Engineer: The target is a bacterial protein containing a putative restriction endonuclease domain: MAFALHEARAMGRSSAMTVRRPPETRSTERNAPSVEAAFQAAPEVMVAEILEGELHLSPRPARPHANVYANLSILLGRPFKFGEDGPGGWVLLAEPELHLGPRPDKVVPDLAGWRRERLPQAVGGADAPAHYALAPDWACEILSQSTRRLDQGPKMRIYAREGVGHLWHVDPIARTLDLFRLAQGDWLRVERFTGEGRVRVEPFDAIELDMALLWSE

The starting binder is a nanobody: EVQLVESGGGVVQPGGSLRLSCAASGFSISIVNMYWYRQAAGIERELIASIAYTGNINYVDSVKGRFTISRDNSENTMYLQMNSLRAEDTGLYYCTAPAVGPGGRAPPGITSYWGQGTLVTVSS

Folding the sequences together gives this model.
């Protein structure tokens, strides 16, 4: 079976919506060609994902989500990506397009991280492909009204299947951080962190995370 | 070159056992997730078991408790131990792995590597 890549008219909308395949497509080891074509044709202003064989288009998030996203990137990047005032040893990416499993599921976490030793050595420098096939060691979803159902449903199932060791759900409105650890194929919610104190959150527990800075504008 | 080669299929009676192997070459299985699929006649391939690079394992309900996936990184080989086999387990069994290139990115034009399949027949 070949997947056709061509410019189909996208059905982009301002709200998150589910684009479903016709009913006759029930079960497959691959995504339906129509779903793949719609993914490729998605408007650039939308975040497109294929989750468990279904296309999902999500709008860009509101300011509270974007603010936490920026703050997390700052707070984790220096100690873990760059090794400054921390152990380093991570590759951290914002909004990487992940193709996971053989269908595949096409998933865009807000942040994802890999232990650096897991990555094959790069030769030649220039990366032509837009997506990553290697499951991350850590993923983070910053919850929003429009994407919460996906983050708490199919994305958790996909990350568990693919062996993501740690998952964070960060709620900018409730000002909570939920830490999930994968244990025997299921998510254990290890702790919900609230408020503005300093906390240590796996897998980045080598530093204290200042939750006041996480929510700060 | 990358290859996945399945072996260990055969004919068994209901209630019997088989052990499938998936020998990989051209890449290390220690850094990727690996999957078993099966294909019964007239049906599309279905995922039945997966093992993550971390060792995390998943099964579909129809094989839980009967099948055991494992891997040996030193032999670069994944296994599927199939016990208490039933007639509905008859089919071609494939192993697959993601195609992973430099920096963890997929190579152009390739999503996954697949083996040729090994046939399992459960009949009296």
């Amino acid at each position: 079976m070949a997947f056709a890549l061509h410019e189909a008219r996208a059905m982009g909308r301002s709200s998150a919506m589910t684009v479903r395949r016709p009913p006759e497509t029930r079960s497959t080891e691959r995504n339906a060609p129509s779903v793949e074509a719609a993914f490729q044709a998605a408007p650039e202003v939308m975040v497109a994902e294929i989750l468990e064989g279904e296309l999902h288009l999500s709008p860009r998030p509101a300011r509270p989500h974007a603010n936490v996203y920026a703050n997390l990137s700052i707070l984790l990047g220096r100690p873990f990506k760059f090794g400054e005032d921390g152990p380093g040893g991570w590759v951290l990416l914002a909004e990487p397009e992940l193709h996971l499993g053989p269908r595949p599921d096409k998933v865009v976490p807000d942040l994802a991280g890999w232990r650096r030793e897991r990555l094959p050595q790069a030769v030649g420098g220039a990366d032509a492909p837009a997506h990553y096939a290697l499951a991350p060691d850590w993923a983070c979803e910053i919850l929003s009204q429009s994407t919460r159902r996906l983050d708490q449903g199919p994305k958790m199932r996909i990350y568990a299947r693919e062996g993501v060791g740690h998952l964070w759900h960060v709620d900018p409105i409730a000002r909570t951080l939920d830490l999930f650890r994968l244990a025997q194929g299921d998510w254990l919610r290890v702790e919900r962190f609230t408020g503005e104190g300093r906390v240590r959150v796996e897998p980045f527990d080598a530093i204290e995370l200042d939750m006041a800075l996480l929510w700060s504008e | 070159e990358v290859q996945l080669v399945e072996s260990g299929g055969g004919v068994v009676q209901p209630g019997g056992s088989l052990r499938l192997s998936c020998a990989a070459s051209g890449f290390s299985i220690s850094i990727v997730n690996m999957y078993w699929y099966r294909q019964a006649a007239g049906i599309e391939r279905e995922l039945i078991a997966s093992i993550a690079y971390t060792g995390n394992i998943n099964y579909v309900d129809s094989v839980k408790g009967r099948f055991t996936i494992s891997r040996d990184n030193s032999e670069n080989t994944m296994y599927l131990q199939m016990n208490s086999l039933r007639a509905e387990d008859t089919g071609l069994y494939y192993c697959t792995a993601p195609a992973v290139g430099p920096g963890g990115r997929a190579p152009p034009g390739i999503t996954s590597y697949w083996g040729q399949g090994t046939l399992v027949t459960v009949s009296s």

Where does it sit?

Analyst: Numbering each chain sequentially, CDR1 and CDR2 meet the target around Arg118 and Glu162, the framework covers its Glu29 and Pro102, and CDR3 follows its Pro120 to Leu134 stretch. The structures and binding effects, however plausible, are only predictions.

Engineer: What does p.Arg105Asp do in CDR3?

Analyst: Arg105 lies against target Tyr132 and hydrogen-bonds to it. Predicted affinity is lower for the mutant. No reliable pose emerges, but a short, negative side chain may cover that aromatic surface poorly.

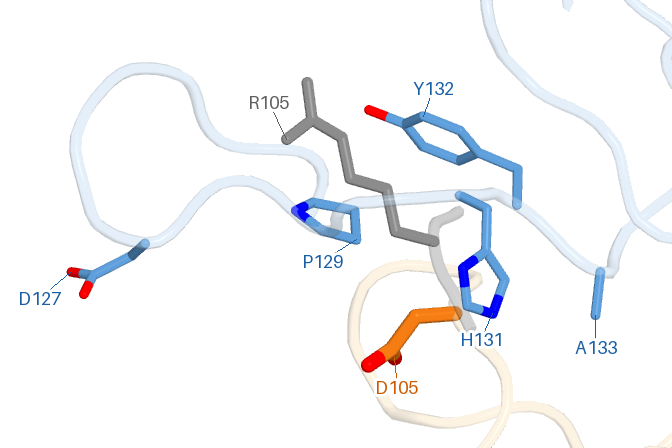
The p.Arg105Asp edit near target Pro129 and Tyr132, with the old side chain gray, the new orange and target residues blue. Throughout, dashed lines are the polar contacts of just the one model drawn; the description keeps to bonds found in a majority of the models.

Engineer: And next door, p.Gly104Trp?

Analyst: Gly104 shares a backbone hydrogen bond with target Ala133. The edit is a predicted loss. The mutant's placement is uncertain; a bulky ring may prevent the backbones from approaching.

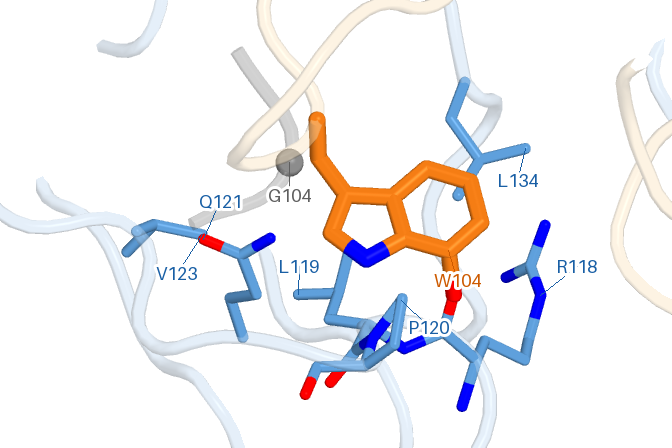
The p.Gly104Trp edit with target Arg118, Pro120 and Leu134.

Engineer: What about p.Gly101Ala with p.Gly103Phe?

Analyst: Both CDR3 glycines meet target Pro120, Gly101 glancingly and Gly103 through a backbone hydrogen bond. The modelled interaction gets weaker, with no dependable pose. The loop may lose useful flexibility, though neither edit can be singled out.

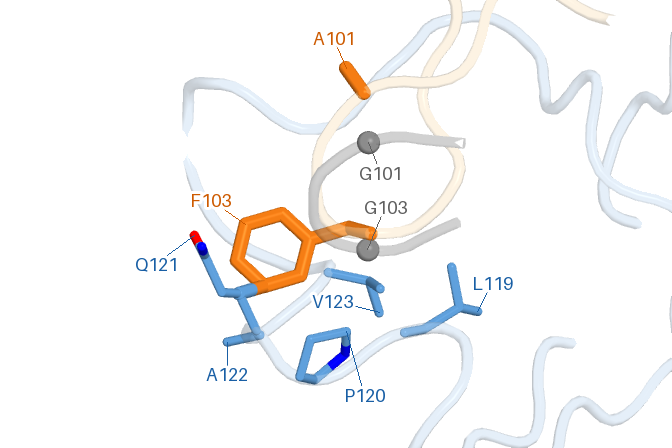
The p.Gly101Ala and p.Gly103Phe edits beside target Leu119 through Val123.

Engineer: And p.Gly103Ile alone?

Analyst: This replaces the same partner of target Pro120, and is predicted to be harmful. Its contacts are unresolved, but branched isoleucine may resist a turn that glycine allows.

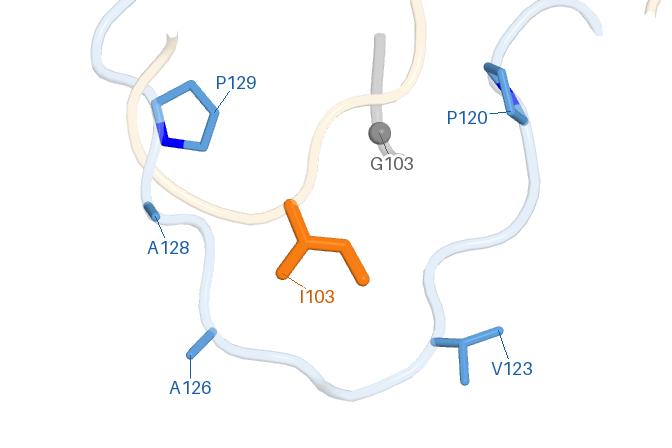
The p.Gly103Ile mutant overlaid on the earlier pose, near target Pro120 and Val123.

Engineer: How does p.Tyr53Lys with p.Pro98Phe fare?

Analyst: In CDR2, Tyr53 rests on target Arg118 and hydrogen-bonds to it and target Asp137. In CDR3, Pro98 grazes target Ala133. This mutant is expected to be a weaker binder, and cannot be placed reliably. Lysine beside arginine could be repulsive, or losing proline could loosen CDR3.

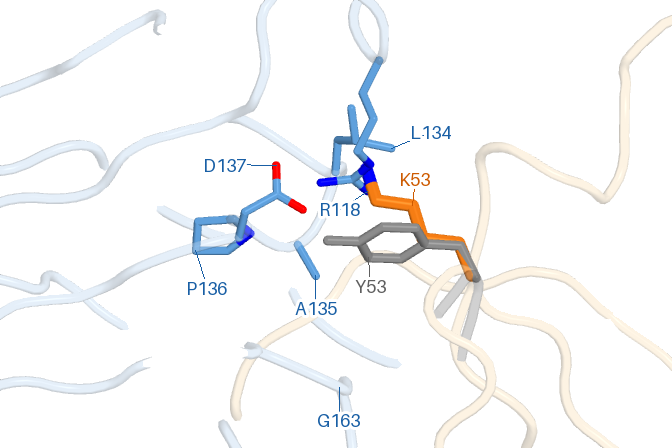
The p.Tyr53Lys edit overlaid on the earlier pose, near target Arg118 and Asp137.

Engineer: Suppose p.Gly103Phe comes with p.Arg105Gly?

Analyst: The original residues bond to target Pro120 and Tyr132, respectively. Predicted affinity is lower, so the starting design remains the baseline. Without a trustworthy pose, crowding at 103 and lost packing at 105 are only possibilities.

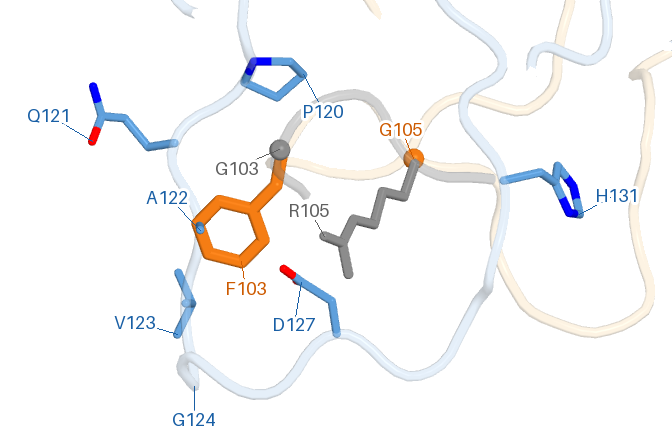
The p.Gly103Phe and p.Arg105Gly edits overlaid on the earlier pose, near target Pro120 and His131.

Engineer: What happens with p.Thr54Asn in CDR2?

Analyst: Thr54 only brushes target Gly163. The predicted gain is large, and this mutant becomes the baseline. Asn54 hydrogen-bonds to that glycine's backbone, probably because its amide reaches farther than threonine's hydroxyl. Elsewhere, binder Asn33 gains packing against target Glu162 and binder Arg105 bonds to target Pro129's backbone, while binder Ala106 loses its packing against target His131.

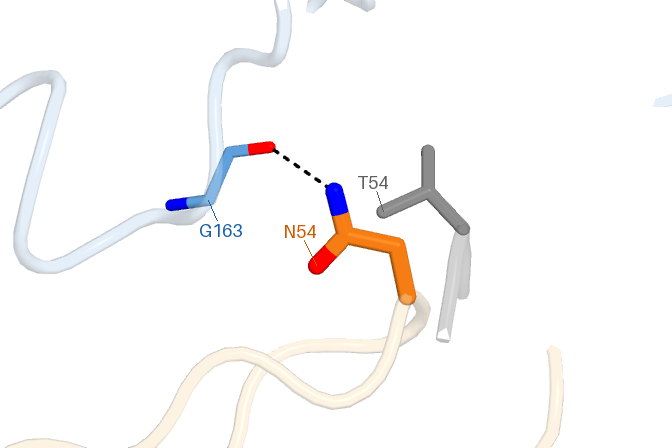
The p.Thr54Asn edit beside target Gly163.

Engineer: From there, p.Asn54Arg with p.Gly103Asp?

Analyst: Asn54 has that bond to target Gly163, and Gly103 now bonds to the backbones of target Pro120 and Gln121. Together the edits bring a predicted loss. The pose shifts, with Arg54 lying against target Gly165 and Asp103 making only light contact. Losing the hydrogen bonds at either position could explain it.

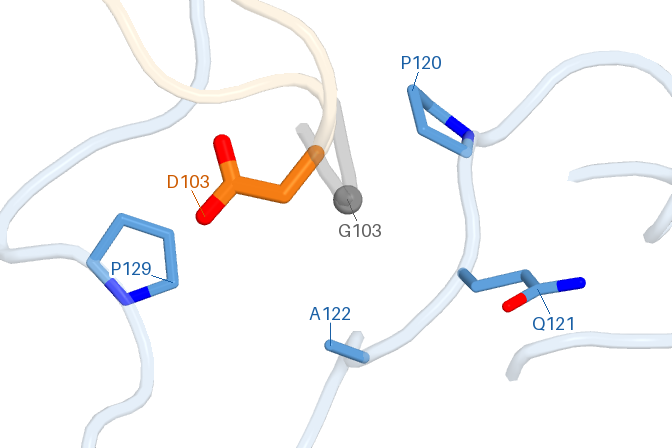
The p.Gly103Asp edit near target Pro120 and Gln121.

Engineer: How about p.Ile57Ala with p.Arg105Gln?

Analyst: Ile57 in CDR2 skims target Gly185, while Arg105 engages target Pro129 and Tyr132. Predicted affinity is higher, and both edits join the baseline. Ala57 remains peripheral. Gln105 keeps the bond to the proline's backbone and nestles against both rings, without the tyrosine hydrogen bond. The pose shifts, bringing binder Asn58 against target Arg161. Position 105 apparently needs no positive charge, though the credit cannot be divided.

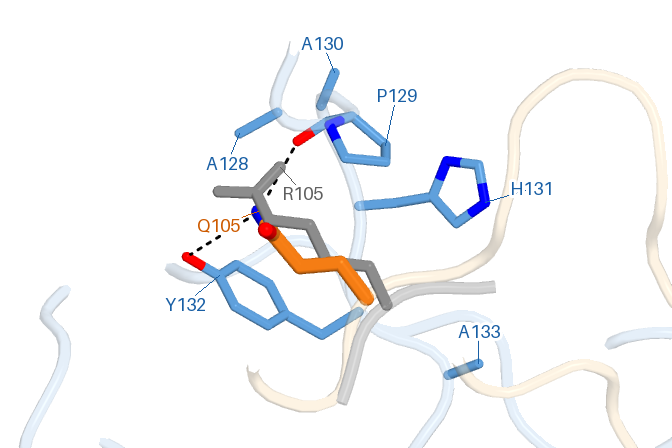
The p.Arg105Gln edit with target Pro129 and Tyr132.

Engineer: What of p.Tyr35Leu with p.Tyr53Leu?

Analyst: Tyr35 in CDR1 sits against target Gly101, Pro102 and Glu162, hydrogen-bonding to the glutamate. Tyr53 leans on target Arg118 and bonds to target Asp137. The modelled interaction gets much weaker, leaving no convincing pose. Leucine offers neither a flat ring nor a hydroxyl, which could matter at either site.

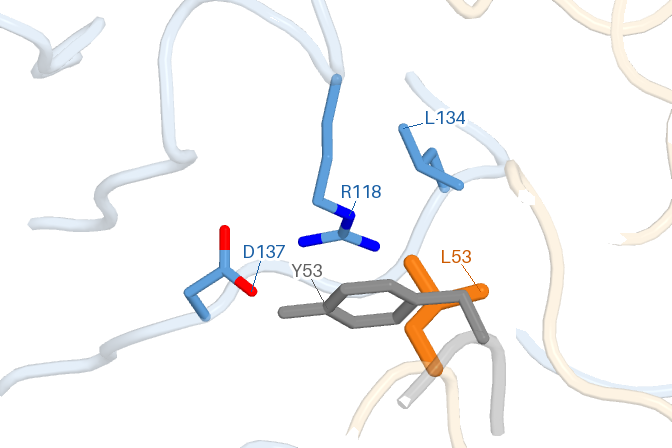
The p.Tyr53Leu edit with target Arg118, Leu134 and Asp137.

Engineer: And p.Asn54Leu?

Analyst: Asn54 still bonds to the backbone of target Gly163. Replacing it brings a large predicted loss. The geometry is uncertain, but leucine is similar in size and its side chain cannot hydrogen-bond, suggesting that the amide matters.

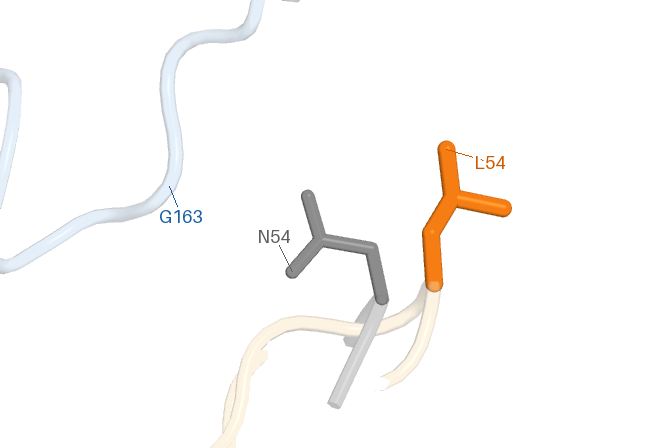
The p.Asn54Leu edit beside target Gly163.

Engineer: What does p.Tyr35Lys do?

Analyst: It removes the ring spanning target Gly101, Pro102 and Glu162, and predicted affinity is lower. Lys35 forms a salt bridge with the glutamate but sits near positive target Arg161. In the shifted pose, binder Asn33 loses a bond to that glutamate, and binder Tyr37 loses packing. The bridge probably cannot repay those costs.

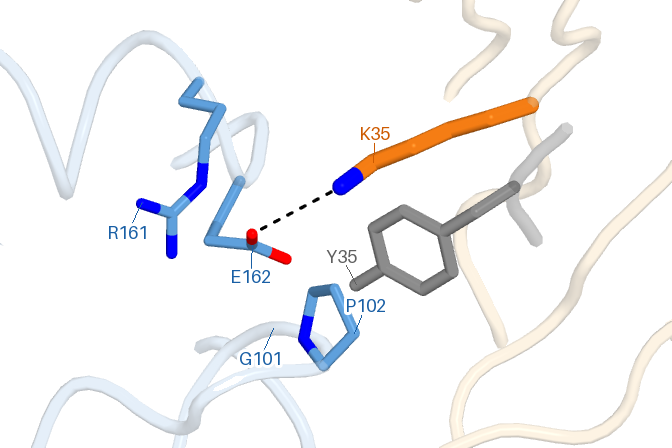
The p.Tyr35Lys edit among target Pro102, Arg161 and Glu162.

Engineer: And p.Ala57Thr with p.Gln105Val?

Analyst: Ala57 hardly reaches target Gly185; Gln105 contacts target Pro129 and Tyr132. The pair is predicted to be harmless, with affinity about unchanged, so the baseline stays. Thr57 remains marginal, and Val105 retains the proline packing without a hydrogen bond. That packing may be enough here.

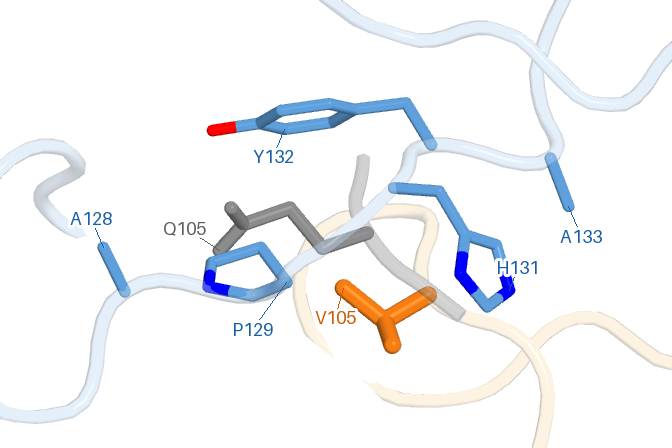
The p.Gln105Val edit near target Pro129 and Tyr132.

Engineer: What about p.Ile110Asp in CDR3?

Analyst: Ile110 has no persistent contact with the target. The mutant is expected to be a much stronger binder and becomes the baseline. Asp110 forms a salt bridge with target Lys106, hydrogen-bonds to target His99, and fits against that histidine and target Pro104. Its backbone bonds to target Arg30, as does binder Gly109's. As the pose shifts, binder Ala106 engages target His99 and His131, while binder Gln105 gives up some contacts. The new polar network likely outweighs having negative target Glu36 nearby.

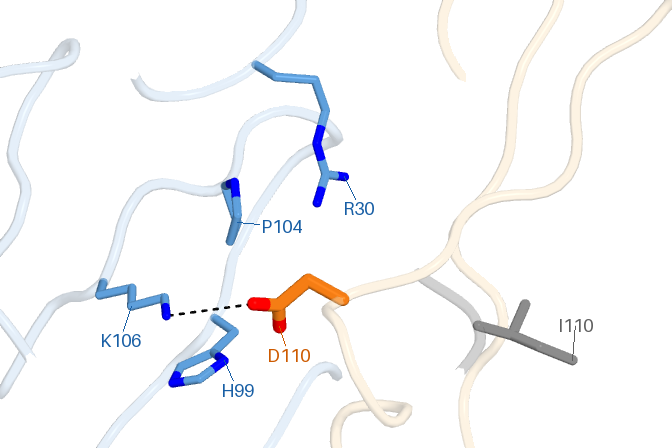
The p.Ile110Asp edit near target Arg30, His99 and Lys106, with the old binder overlaid on the new pose.

Engineer: And p.Asp110Pro?

Analyst: Asp110 ties together target Arg30, His99 and Lys106. With proline, the modelled interaction gets weaker. Pro110 finds no lasting partner, and binder Gly109 loses its bond to the arginine. Like isoleucine, proline lacks the carboxylate that seems to anchor this stretch.

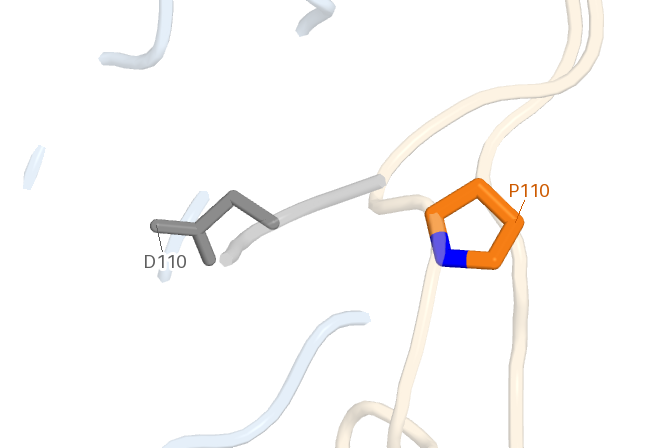
The p.Asp110Pro edit, with the old binder overlaid on the new pose.

Engineer: How does p.Gly103Phe with p.Ala106Lys fare?

Analyst: Gly103 now only grazes target Leu119, Pro129 and Tyr132. Ala106 sits against target His99 and His131, sharing a backbone bond with the latter. The pair is predicted to be harmful. Phe103 gains packing against target Gln121 and Pro129, but Lys106 keeps only target His99. Binder Asp110 loses its bond to that histidine, and binder Gly109 its bond to target Arg30. Added bulk at either position may unsettle the loop.

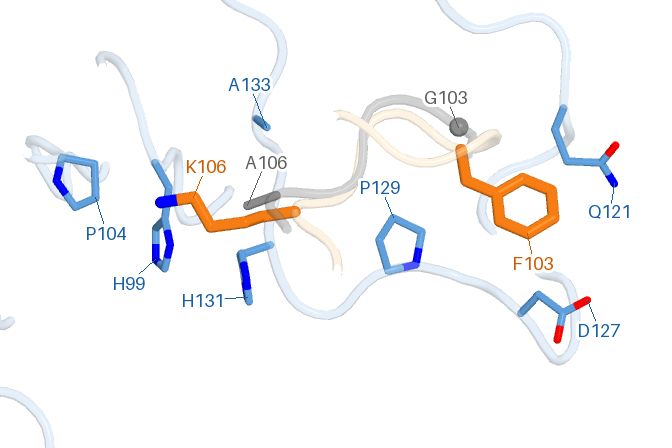
The p.Gly103Phe and p.Ala106Lys edits with target His99, Gln121, Pro129 and His131.

Engineer: Which design comes out best?

Analyst: The one carrying p.Thr54Asn, p.Ile57Ala, p.Arg105Gln and p.Ile110Asp, whose predicted affinity is far higher than at the start: EVQLVESGGGVVQPGGSLRLSCAASGFSISIVNMYWYRQAAGIERELIASIAYNGNANYVDSVKGRFTISRDNSENTMYLQMNSLRAEDTGLYYCTAPAVGPGGQAPPGDTSYWGQGTLVTVSS

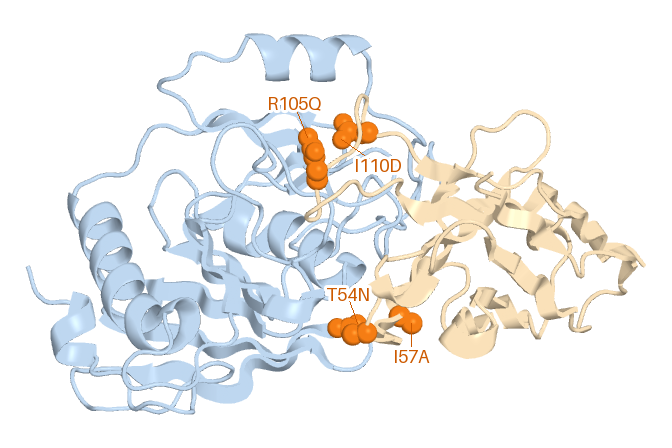
The final complex, with the target pale blue, the binder pale orange and side chains differing from the start as orange spheres.

Engineer: So what does this target want from a binder?

Analyst: The predictions most clearly favor short polar side chains with specific partners: asparagine at 54 for the backbone of target Gly163, and aspartate at 110 for target His99 and Lys106. They favor keeping tyrosine at 35 against target Pro102 and Glu162, and probably at 53 against target Arg118 and Asp137, although that position changes only in paired edits.

In CDR3, they favor glycine at 103 and 104 and, less certainly, alanine at 106. There is more latitude at 57, which accepts alanine or threonine, and at 105, where glutamine or valine can cover target Pro129. They argue against bulk in the glycine-rich turn, aspartate at 105, lysine at 35, and nonpolar replacements at 54 or 110.